Scientist: I want to learn what makes a nanobody (VHH) predicted to bind better to one target, the Gp5/Type VI secretion system Vgr protein OB-fold domain-containing protein from Streptomyces. Numbering runs sequentially along each chain as shown.
Target sequence: MFDITAQSFPGLYAATVRDVREDGRLLVSVPSVYDAEGTEADALARPCLPYGHFFVPPVGAKVWVAFENGDPGAPVWIGTWWPRGELPTEAGSPDRRVVKTSSGHVIVLDDSEGEERITLADPSGNRVELSGDGVLITCPQGLVIDATGQNVRITADKVEIKKG
Starting nanobody: QVQLVESGGGLVQVGGSLRLSCVVSGSVSSLGHIGWYRQAPGKRREMVADIDYDGDTYYAGSVKGRFTISRDNAKKTSYLQMNNVKPEDTGVYYCRLVQGGVYWGQGTQVTVSS
How does the starting design sit?

Colleague: All three CDRs and part of the framework touch the target. Nothing here was tested at the bench: the structures and every effect on binding are a model's predictions. In CDR2, the binder's D54 forms a salt bridge with the target's R46, D56 forms one with R25, Y53 hydrogen-bonds to D71, and Y58 hydrogen-bonds to D19. In CDR3, V98 lies against the target's P72 and G73, while the backbone of G100 bonds to the backbone of Q7. H33 in CDR1 reaches the backbone of G73. From the framework, R44 and R45 pair with the target's E40 and E37.

Scientist: Is Y53->R + Q99->S tolerated without loss of affinity?

Colleague: No, some affinity is predicted to be lost. Y53 hydrogen-bonds to the target's D71 and lies against D71, G73 and A74; Q99, in CDR3, has no steady contact. The model gives no trustworthy placement for either new side chain, so the contacts don't explain the drop. The starting design stays the incumbent.

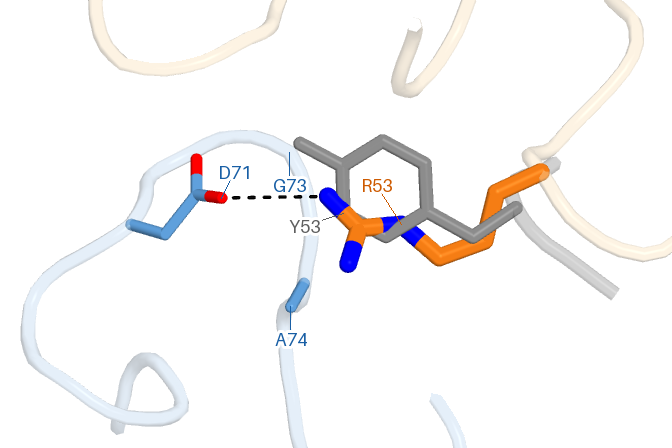
Close-up of Y53->R near the target's D71, G73 and A74, with the old side chain in gray, the new one in orange and the target's residues in blue. Here and below, any dashes link polar atoms that lie close in one sampled model; some don't hold up in repeat predictions, and the text doesn't count them.

Scientist: Relative to the incumbent, would Y53->R + V98->L be expected to raise or lower binding?

Colleague: Raise it, most likely. R53 now forms salt bridges with the target's E68 and D71 and touches A74, though it also sits near the like-charged R46. L98 keeps V98's contacts with P72 and G73 and adds Y34. Elsewhere, the binder's D50 gains a hydrogen bond to the backbone of L44. A plausible reason is that arginine suits an acidic patch and the larger leucine covers more nonpolar surface, but the pair can't be split. This mutant becomes the incumbent.

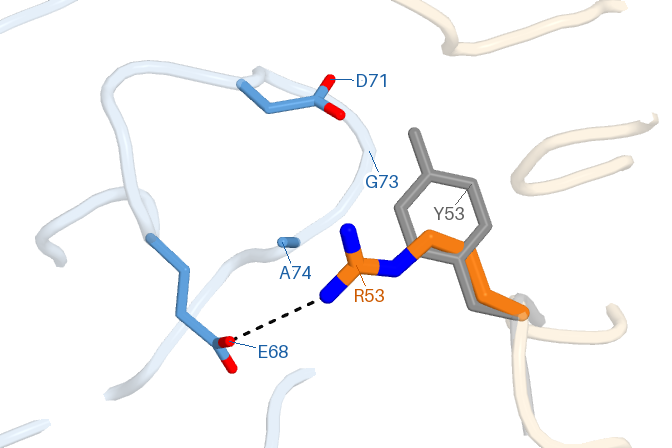
Close-up of Y53->R with the target's E68, D71, G73 and A74.

Scientist: How would H33->Q + D56->K change the interaction with the target?

Colleague: It would weaken it, by a large predicted margin. H33 touches the target's A43, L44 and G73 and hydrogen-bonds to the backbone of G73. D56, in CDR2, forms salt bridges with R21 and R25. The mutant's pose is too uncertain to read, but lysine would bring positive charge to two arginines, which probably hurts. The incumbent stands.

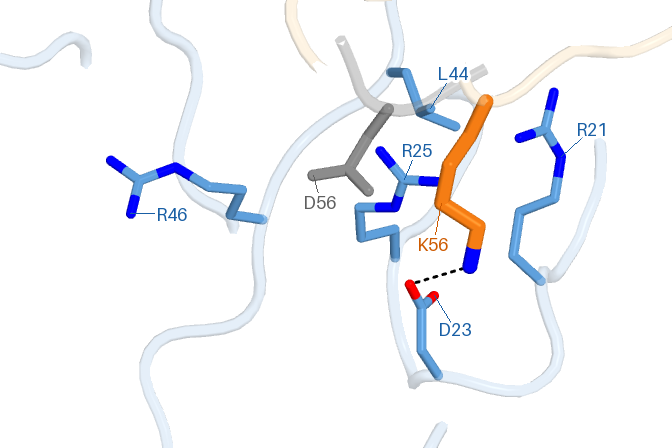
Close-up of D56->K with the target's R21, D23, R25, L44 and R46.

Scientist: A basic question: what does V28->F + D56->R do to affinity for the target?

Colleague: It reduces it, and the predicted loss is large. V28, in CDR1, only grazes the target's D3, while D56 holds R21 and R25. Again the mutant has no reliable pose. The likely problem is arginine facing arginines, although the V28 substitution can't be cleared of blame. The incumbent is unchanged.

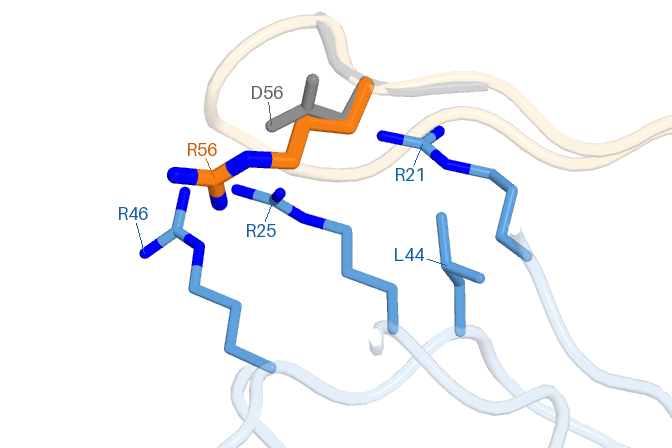
Close-up of D56->R, with the mutant laid onto the earlier design's pose and the target's R21, R25, L44 and R46 drawn.

Scientist: Is G100->Q + Y103->N deleterious to binding?

Colleague: Yes, it is predicted to be deleterious. In the incumbent, the backbone of G100 hydrogen-bonds to the target's Q7 and D71. Q100 loses both bonds and rests on A6 instead. Y103, near the end of CDR3, has only a faint contact with T5, and N103 has none that lasts. V102 gains contact with Y34, evidently not enough to compensate. Losing the two backbone bonds is the likeliest cost. The incumbent stays.

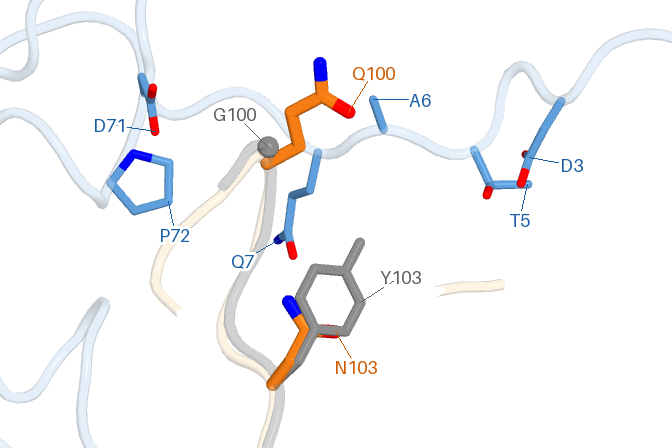
Close-up of G100->Q and Y103->N with the target's D3, T5, A6, Q7, D71 and P72.

Scientist: What happens to binding when the binder carries D54->S + L98->V?

Colleague: Binding probably deteriorates, and badly. D54 forms a salt bridge with the target's R46, and L98 lies against Y34, P72 and G73. Serine has no charge to offer R46, and valine is smaller than leucine, so both substitutions may cost something. With no dependable pose for the mutant, their shares are unknown. The incumbent holds.

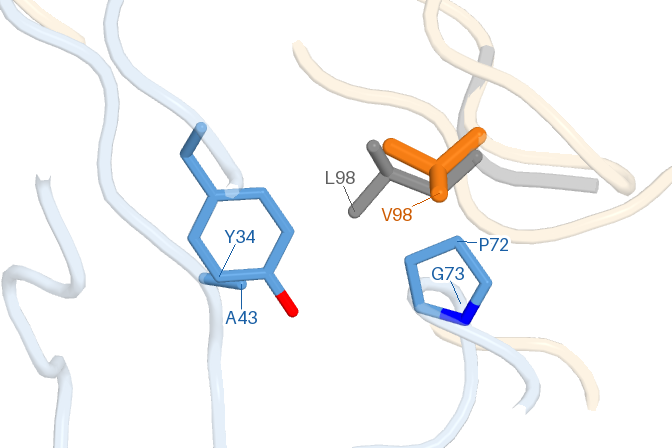
Close-up of L98->V with the target's Y34, A43, P72 and G73.

Scientist: Is S27->Q + G101->R tolerated without loss of affinity?

Colleague: No, a loss is predicted. Q27, in CDR1, grazes the target's D3 just as S27 does. In CDR3, G101 has only a slight contact with P72, whereas R101 lies against T5. That looks like a gain, so the contacts don't account for the result. The incumbent remains.

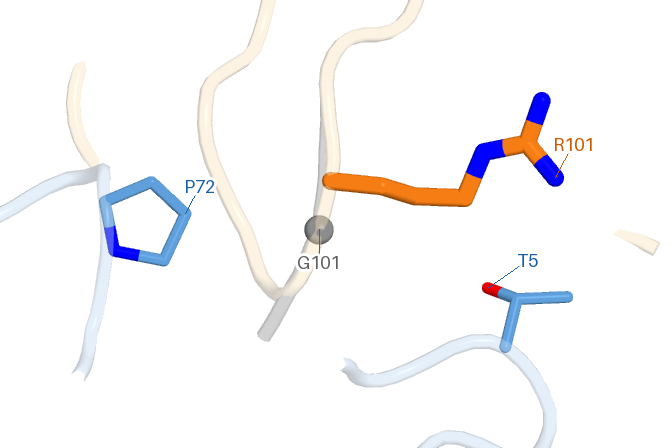
Close-up of G101->R with the target's T5 and P72.

Scientist: Relative to the incumbent, would S29->G + Q99->I be expected to raise or lower binding?

Colleague: Neither; it would likely leave binding about level. Position 29, in CDR1, has no steady contact before or after, and Q99 and I99 both merely graze the target's D71. With so little contact at either site, a flat prediction is unsurprising. The substitutions are not carried forward.

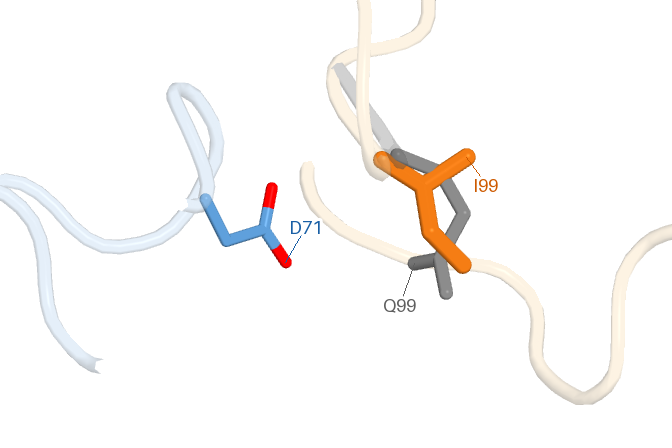
Close-up of Q99->I with the target's D71.

Scientist: How would L98->N + G100->I change the interaction?

Colleague: It would weaken it greatly, according to the prediction. L98 sits on the target's Y34, P72 and G73, and the backbone of G100 bonds to Q7 and D71. The model can't place the mutant reliably. Asparagine is polar where leucine meets largely nonpolar surface, a probable handicap, but isoleucine at 100 may share the blame. The incumbent stays.

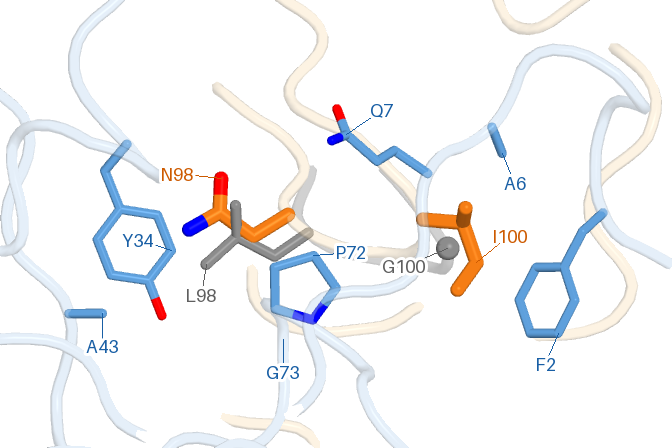
Close-up of L98->N and G100->I with the target's F2, A6, Q7, Y34, A43, P72 and G73.

Scientist: And what does D56->S + G100->R do to affinity?

Colleague: It raises it, by prediction. S56 gives up the salt bridges with the target's R21 and R25 but still touches R25 and hydrogen-bonds to it. R100 keeps the backbone bonds to Q7 and D71, and its side chain adds contact with M1. Perhaps a small polar residue is enough beside R25 while the longer side chain at 100 finds extra surface. The two effects aren't separated. This mutant is the new incumbent.

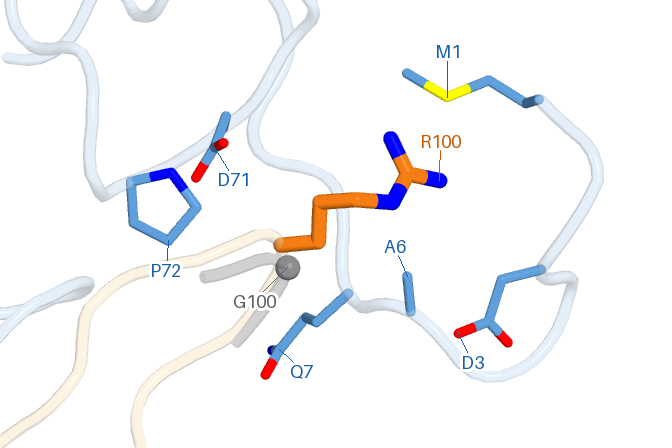
Close-up of G100->R with the target's M1, D3, A6, Q7, D71 and P72.

Scientist: Is D54->N + T57->V deleterious to binding?

Colleague: Yes, strongly so in the prediction. In this incumbent D54 forms its salt bridge with the target's R25, and T57 hydrogen-bonds to R21 through its backbone. The mutant has no clear pose. Asparagine removes the negative charge that pairs with arginine, a likely cost, though valine's part is unknown. The incumbent stays.

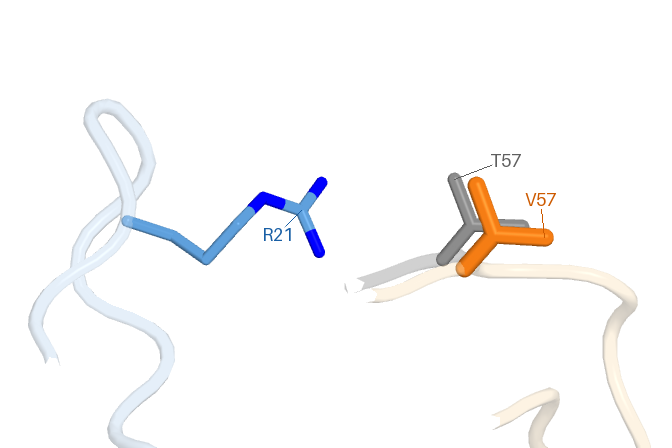
Close-up of T57->V with the target's R21.

Scientist: What happens to binding when the binder carries R53->T + R100->Y?

Colleague: Binding probably stays level. T53 loses the salt bridge with the target's E68 and the contact with A74, and V102 loses its contact with P72. Y100 keeps the backbone bonds to Q7 and D71 and swaps M1 for N69 and D71. Gains and losses may simply cancel. The incumbent is kept.

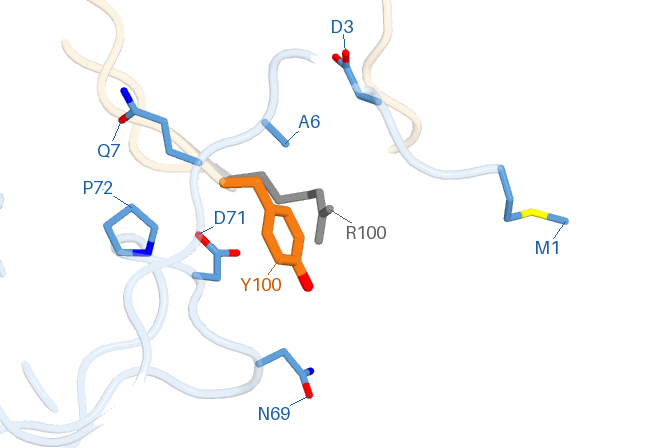
Close-up of R100->Y with the target's M1, D3, A6, Q7, N69, D71 and P72.

Scientist: Is D50->H + G101->L tolerated without loss of affinity?

Colleague: No, a large loss is predicted. D50, in CDR2, hydrogen-bonds to the backbone of the target's L44; H50 bonds to D42 instead. L101 adds contact with A6 and Q7. Meanwhile H33 loses its bond to the backbone of G73, and the framework's M47 comes away from L27 and D42. Those losses probably outweigh the new contacts. The incumbent stays.

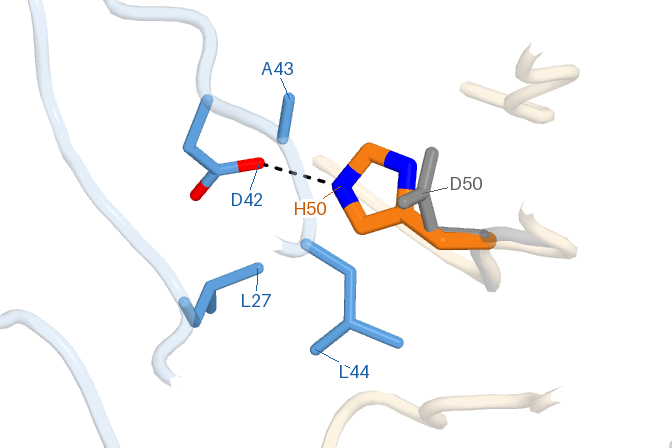
Close-up of D50->H with the target's L27, D42, A43 and L44.

Scientist: Relative to the incumbent, would L98->R + G101->R be expected to raise or lower binding?

Colleague: Lower it, most likely, and by a wide margin. The whole pose shifts. R98 leaves the target's P72 and G73 for A41 and A43, keeping only Y34, while R101 just grazes D35. H33 loses G73, and Y37 loses A41. A long, charged side chain probably doesn't fit where leucine sat. The incumbent remains.

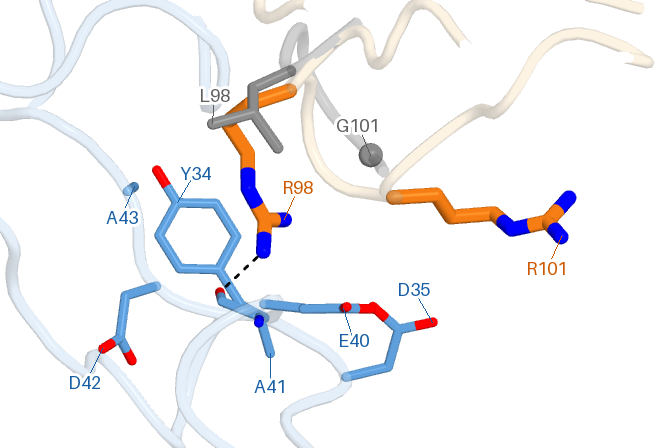
Close-up of L98->R and G101->R, with the old binder laid onto the new pose and the target's Y34, D35, E40, A41, D42 and A43 drawn.

Scientist: How would T57->N + V102->I change the interaction?

Colleague: It would strengthen it, by prediction. N57 keeps the backbone hydrogen bond to the target's R21. V102 touches only P72, while I102 reaches V33 and Y34 as well. The slightly larger nonpolar side chain is the likelier source of the gain, though N57 can't be ruled out. This mutant becomes the incumbent.

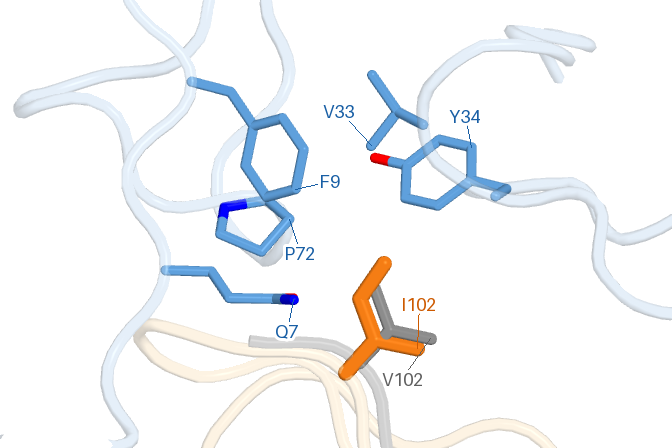
Close-up of V102->I with the target's Q7, F9, V33, Y34 and P72.

Scientist: Which design is predicted to be best overall, and how does it compare with the start?

Colleague: The last incumbent, carrying Y53->R, D56->S, T57->N, V98->L, G100->R and V102->I. It is predicted to bind far better than the start, with moderate confidence in its interface.
Best design: QVQLVESGGGLVQVGGSLRLSCVVSGSVSSLGHIGWYRQAPGKRREMVADIDRDGSNYYAGSVKGRFTISRDNAKKTSYLQMNNVKPEDTGVYYCRLLQRGIYWGQGTQVTVSS

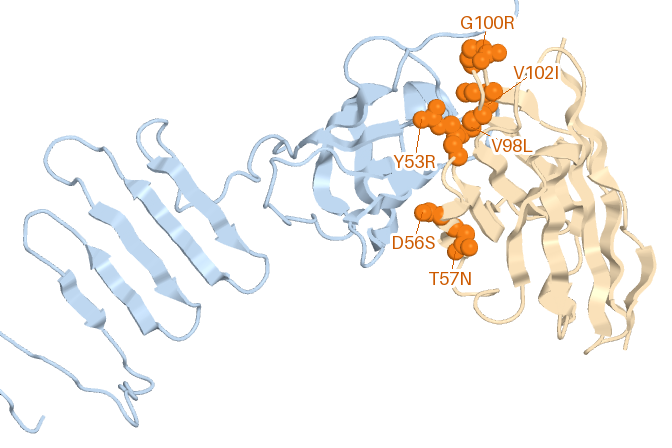
The whole final complex, target in pale blue and binder in pale orange, with the side chains that differ from the start shown as orange spheres.

Scientist: So what does this target want from a binder?

Colleague: The predictions favor nonpolar side chains in CDR3 facing the target's Y34 and P72: leucine at 98 and isoleucine at 102. Replacing leucine 98 with valine, asparagine or arginine came each time in a mutant predicted to be far worse, always with a second substitution.

In CDR2, they favor keeping D54 and D50. D54 faces the target's arginines, and both mutants that remove its charge fall sharply in the predictions, though neither tests it alone. D50 holds the backbone of L44. At 56, avoid lysine and arginine beside R21 and R25; serine is acceptable in the one pair that has it. Arginine at 53 can meet E68, but its record is mixed, and threonine is predicted to do about as well when paired with Y100.

At 100, what seems to matter is keeping the backbone bonds to Q7 and D71: arginine and tyrosine keep them, glutamine does not. Leave G101 alone, since every mutant that replaces it is predicted to be worse, always alongside another substitution. H33, reaching G73, is also worth keeping, on thinner evidence.